The target is a GHKL domain-containing protein from Bacillota, and the starting design is a 63-residue minibinder. Every structure and outcome here is predicted by computer, and none comes from an experiment.

Target sequence: MEAQNKGIGISVEIDEPVRDLFIEVLDFITFLSILCDNAIEASLESEDPQLTLAMLQETNSLILIVENSTKAEKIDLARIFEKDYSSKGEGRGLGLYKIQQLLEKYPKTTVSTKSSNYRFTQSLTFWKE

Starting design: NVSREEFQEALDDFSEVMKDFPEVALILAEQLVRAPLRQNGEPDVEAELYLDEDGKVKVRYLD

A model of the two together, with the target as the first chain:
Amino acid sequence: MEAQNKGIGISVEIDEPVRDLFIEVLDFITFLSILCDNAIEASLESEDPQLTLAMLQETNSLILIVENSTKAEKIDLARIFEKDYSSKGEGRGLGLYKIQQLLEKYPKTTVSTKSSNYRFTQSLTFWKE
Amino acid sequence: NVSREEFQEALDDFSEVMKDFPEVALILAEQLVRAPLRQNGEPDVEAELYLDEDGKVKVRYLD
């Protein structure tokens, strides 16, 4: 699915129906909500806002990918934690803290974070236990 | 186990995050409903997801 709302180009990639989340659904929605909220906020700072969301089902895992355009060509990952803390003074200033709590609950979850070429990508892989 | 009320509250929060992209929120939420129902072994309860007038993702259980 491709769409454009509020000047953000969105691509959604789900090749096969999701069969198993491998984690509790409320925790999955929490991951999804935080990642999407951060991605939307960051994309709106870029010149050409873009968002890519993917859910890829494999035999023993599910991969959640959230990718957004960024204002800078590459983002310092240490700055992301600092920015999340200071920029959320009125609302949830602890989105990344909640992510850390969830990762402690699901220690087998693989996290990949990449930033280059004005794109920031976070991939979470949830494994069959 | 997750209550229907807890699940709907989570979907409402997600809908607010995705308020400018309600159709995207619906597509993603449909994956979340179908996978847990199949995995939890509740074959007799069907659920339908839809967007209400305000663009919020809602669940209708067909029981």

The binder lays two helices against a largely hydrophobic surface. Its first helix follows a target helix from V25 to D37. The loop after it reaches the target's N5, I8, I10 and I40, and the second helix runs past the target's V12 and I14 toward the loop around V18. This design is the first reference, and a variant takes over that role only by outscoring it.

What does F7I/F21L do? The binder's F7 rests on the target's V25 and I29, and its F21 on N5, I8, I10 and I40. The modelled interaction gets stronger, and this variant becomes the reference. I7 keeps V25, L21 keeps all but I8, and the binder's R38 picks up the target's R19. Smaller aliphatic side chains may settle more easily here than rings, though neither substitution can be credited alone.

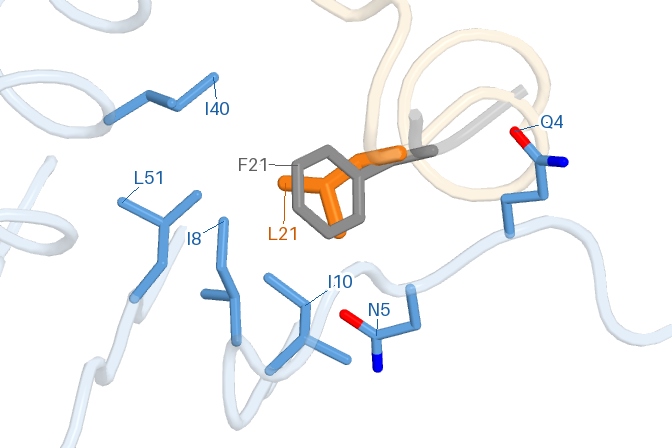
F21L beside the target's N5, I8, I10 and I40, with the old side chain gray, the new one orange and target residues blue. Dashes in these pictures mark polar contacts in a single prediction; the discussion ignores those that don't recur across predictions.

How about D20E/A35L? The binder's D20 grazes the target's N5 and K6, while A35 lies against the target's L21. The variant scores below the reference. E20 brushes I8, I40 and L44, and L35 adds R19, but the binder's I7 and R38 lose their contacts. A charge near hydrophobic residues or extra bulk at 35 could be responsible.

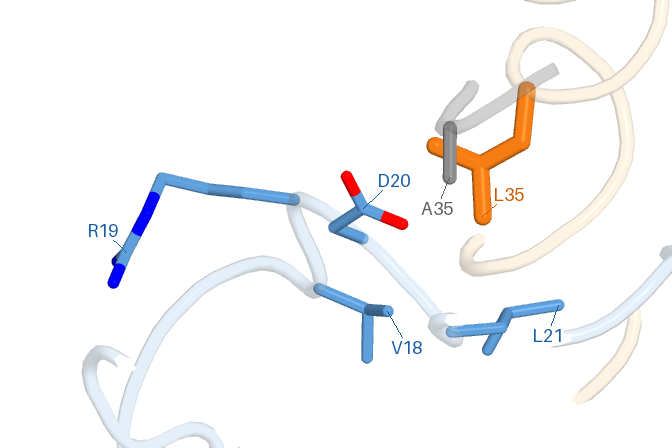
A35L with the target's V18, R19, D20 and L21.

What happens with L28F, where the binder's leucine touches the target's L32? The score hardly moves, and the reference stands. The ring also reaches the target's V12, I14, L53, A54 and M55, while the binder's V17 loses S33 and R38 loses R19. There seems to be room for an aromatic group, but more contact need not mean tighter predicted binding.

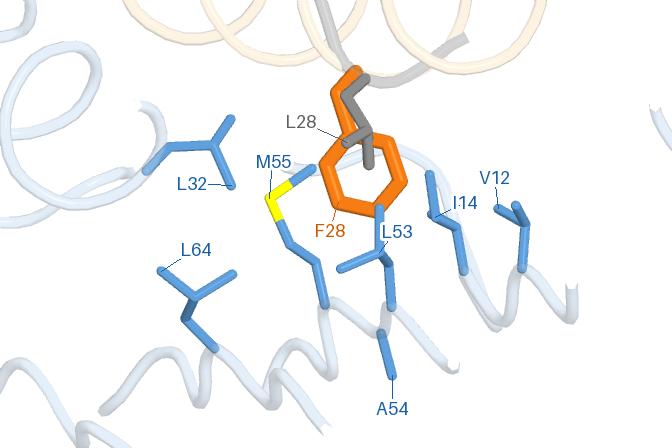
L28F among the target's V12, I14, L32, L53, A54 and M55.

The binder's L11 only skims the target's I29, so what comes of L11R? The modelled interaction gets far weaker, with no reliable placement of the binder. So light a contact does not explain this. Perhaps the leucine supports the binder's own core, where a charge would be costly.

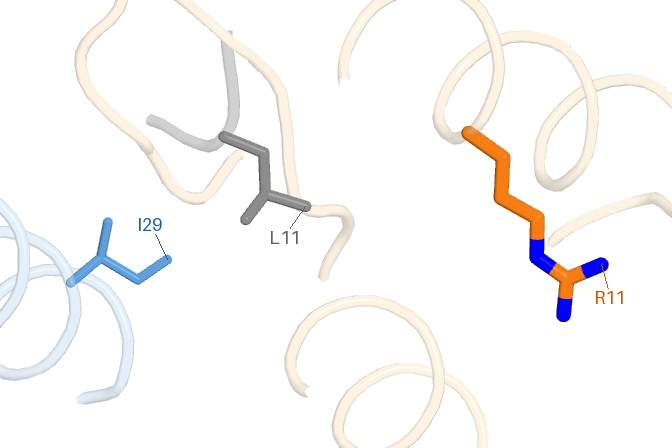
L11R near the target's I29, with the variant laid onto the reference pose.

And F14A, at a binder residue that lies against the target's L32 and S33? This variant falls far below the reference, and its position on the target becomes uncertain. A methyl group cannot fill the space of a ring, so the substitution probably leaves a hydrophobic gap in the interface.

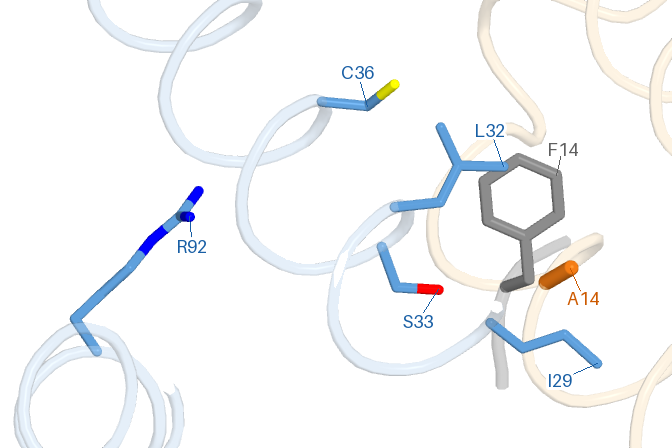
F14A with the target's I29, L32, S33 and C36.

What about A10L, where the binder's alanine meets the target's I29? The score drops far below the reference, and no dependable arrangement of the pair emerges. The helices likely approach too closely here to accept a bulky hydrophobic side chain.

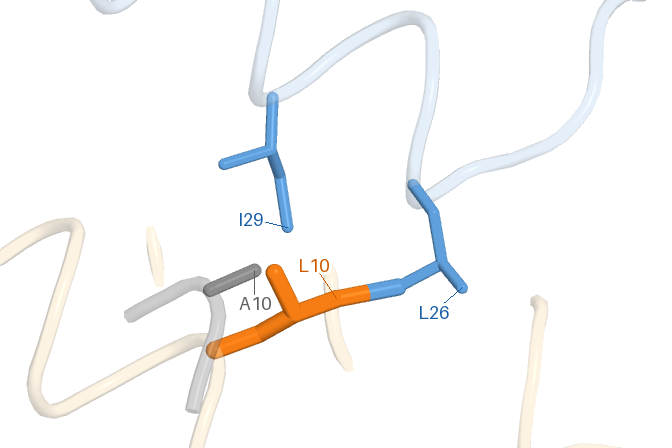
A10L beside the target's L26 and I29.

The binder's V17 touches the target's S33, C36 and D37, so how does V17I fare? The modelled interaction is essentially unchanged, and valine stays. I17 holds S33 and D37 but not C36. This partly polar patch appears to offer little reward for another carbon.

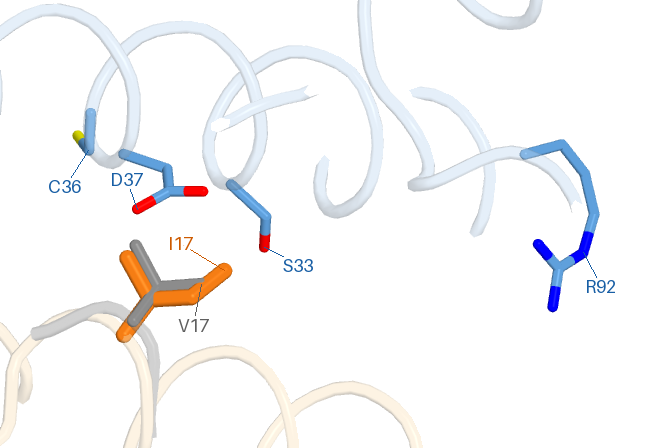
V17I with the target's S33, C36 and D37.

What does E16Y do at a binder position with no lasting target contact? It scores level with the reference and is not kept. Tyrosine finds no steady partner either, suggesting that the position faces solvent, although the binder's I7 slips off V25 and its V24 off V12.

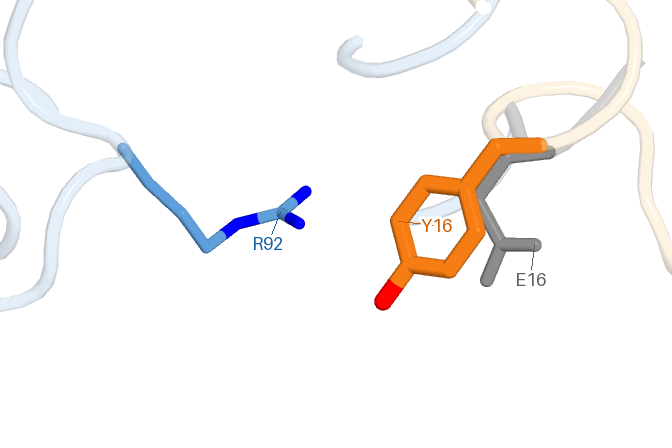
E16Y with the target's R92.

And if the same unengaged glutamate is shortened, in E16A? There is no real change, so the reference holds. Alanine also stays clear of the target, and the glutamate's charge seems to contribute little to predicted binding.

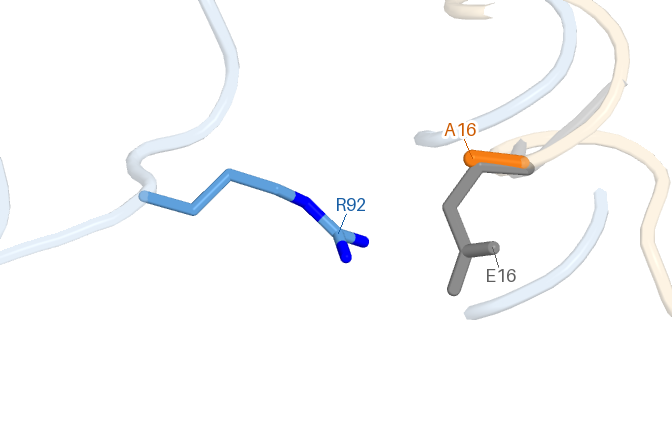
E16A with the target's R92.

What follows from E16L/E23P, when neither binder glutamate has a persistent target contact? The modelled interaction gets weaker. Neither new residue engages the target, and the binder's I7 loses V25. Since position 16 tolerates tyrosine and alanine, suspicion falls on proline constraining the backbone early in the second helix, but the pair does not isolate it.

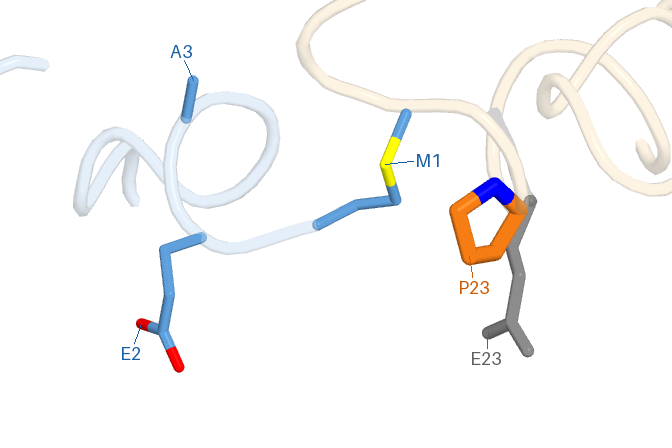
E23P near the target's M1, E2 and A3.

How does A10I/E16F compare, given that the binder's A10 touches the target's I29 and its E16 has no steady partner? It scores far below the reference, and the binder cannot be placed with confidence. The result echoes A10L, making crowding at position 10 the likelier cause, although E16F is not tested alone.

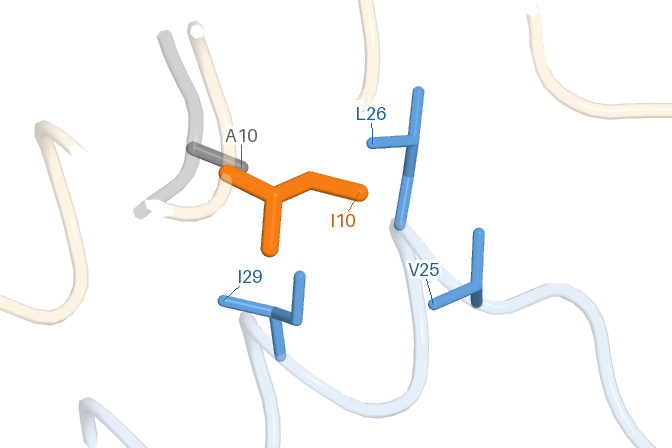
A10I by the target's V25, L26 and I29, with the variant laid onto the reference pose.

What of P36F, in the binder's second helix, where proline contacts the target's V25? The modelled interaction strengthens, and this variant is the new reference. F36 still rests on V25, while the binder's Q39 now touches E24 and hydrogen-bonds to the backbone of the target's I23 and V25. The binder's V2, E6 and V17 lose some contact. Proline lacks the amide hydrogen that helices use, so replacing it may help the helix position Q39, while the ring covers a hydrophobic spot.

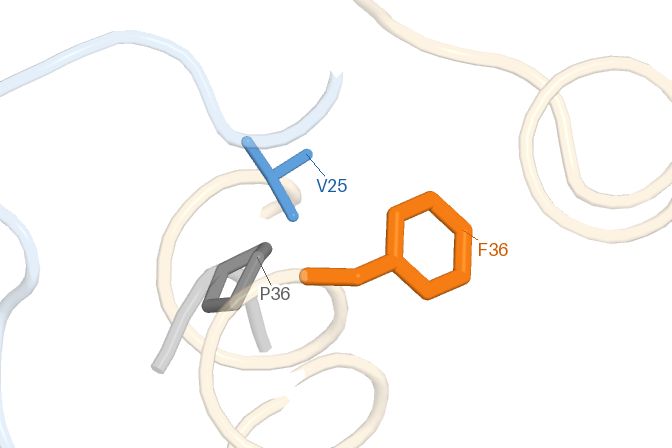
P36F against the target's V25.

What does L11M/A35P bring, with the binder's L11 grazing the target's I29 and A35 resting on the target's L21? The variant scores below the reference. M11 still grazes I29, but P35 has no steady contact, the binder shifts, and its Q31 loses a hydrogen bond to the backbone of the target's V18. Proline may distort the helix, though methionine could share the blame.

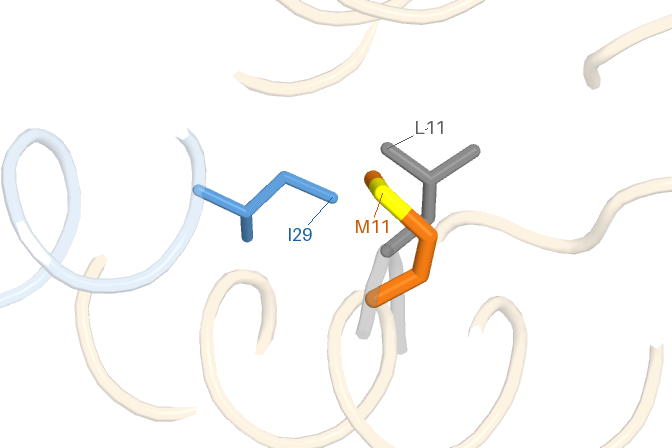
L11M beside the target's I29.

Now take E6S/A10N: what happens when the binder's E6, which brushes the target's L26, changes along with A10, which meets I29? The score stays about the same, and neither substitution is kept. S6 still brushes L26, and N10 touches both L26 and I29. Position 10 therefore need not be alanine. Asparagine, polar and somewhat smaller than leucine or isoleucine, may turn toward solvent, though E6S or the changed reference could also help.

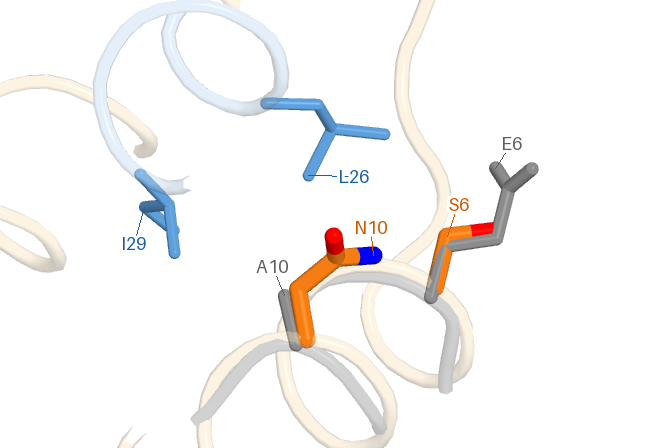
A10N and E6S with the target's L26 and I29.

The binder's M18 contacts the target's C36, and its V24 contacts I10 and V12, so what is the effect of M18L/V24A? The modelled interaction is about as strong as before, leaving the reference in place. L18 only skims C36 and I40, and A24 keeps just I10. The binder's L28 now reaches V12, which may offset the loss.

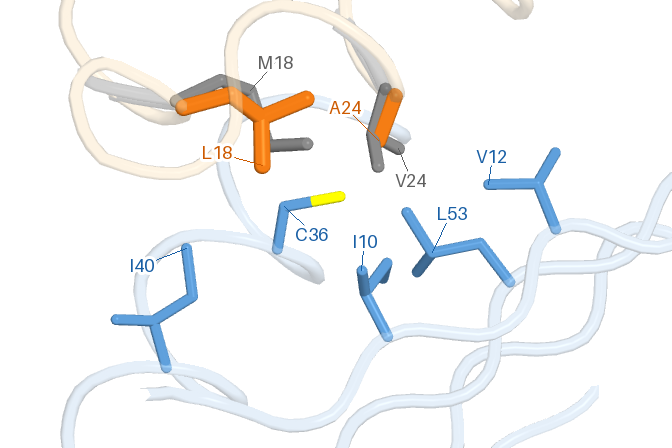
V24A and M18L with the target's I10, V12, C36 and I40.

What does V17I do in the present reference, where the binder's valine touches the target's C36 and D37? Again the score is much the same, and valine remains. Isoleucine keeps those contacts and adds S33, so either branched side chain appears to serve.

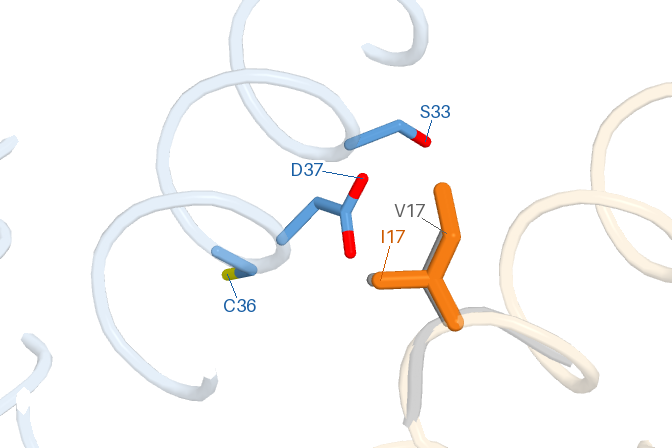
V17I alongside the target's S33, C36 and D37.

And Q31Y/L32I? The binder's Q31 lies on the target's I14 and V18 and hydrogen-bonds to the V18 backbone, while the binder's L32 meets F28 and I29. The variant scores on a par with the reference and is not adopted. Y31 keeps I14 and V18, adds the target's E16 and M55, and hydrogen-bonds to that glutamate instead. I32 retains the leucine's partners. One polar anchor plausibly substitutes for another.

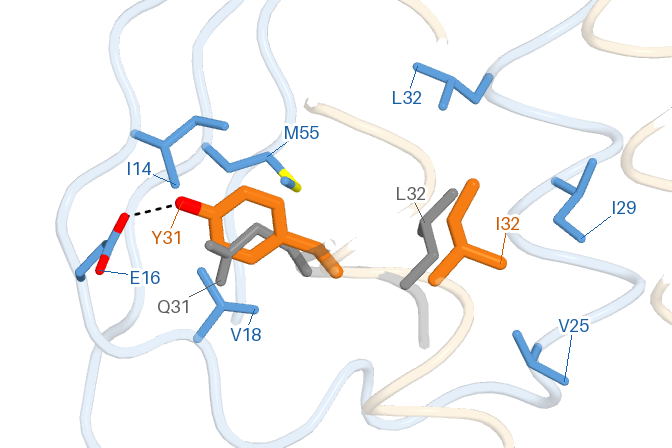
Q31Y and L32I with the target's I14, E16, V18, I29 and M55.

The best design overall carries F7I/F21L/P36F. It scores far above the starting design, and its interface is predicted with confidence.

Final design: NVSREEIQEALDDFSEVMKDLPEVALILAEQLVRAFLRQNGEPDVEAELYLDEDGKVKVRYLD

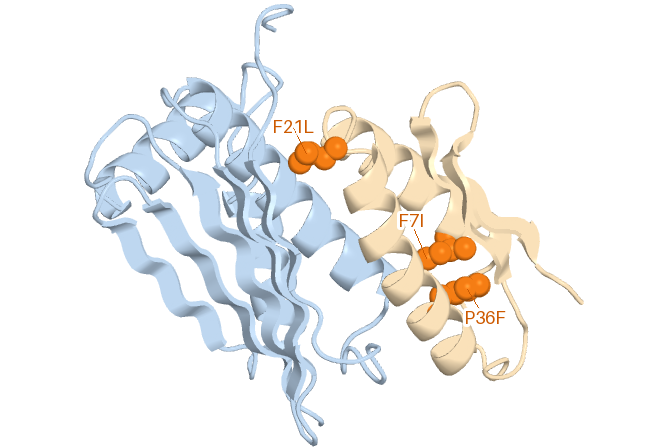
The whole final complex, with the target pale blue, the binder pale orange and the side chains that differ from the start as orange spheres.

So what does this target want from a binder? The predictions favor hydrophobic cover along its V25 to I40 helix. On the binder, that means a large side chain such as F14 over the target's L32 and S33, a compact residue at 10 facing I29, valine or isoleucine at 17, and aliphatic residues at 7 and 21, which are supported only as a pair. The binder's second helix supplies V24 over the target's I10 and V12, leucine or isoleucine at 32 over F28 and I29, and F36 over V25. Polar groups suit its edges, where the binder's Q31 and Q39 hydrogen-bond to the target's backbone.

The predictions argue against bulky hydrophobic residues at binder position 10, arginine at 11 and alanine at 14. They also disfavor proline in the second helix, most clearly at 36 and tentatively at 23 and 35. Enlarging position 28 or changing position 16 alone brings no predicted gain, so added contact matters less than a side chain that fits its place.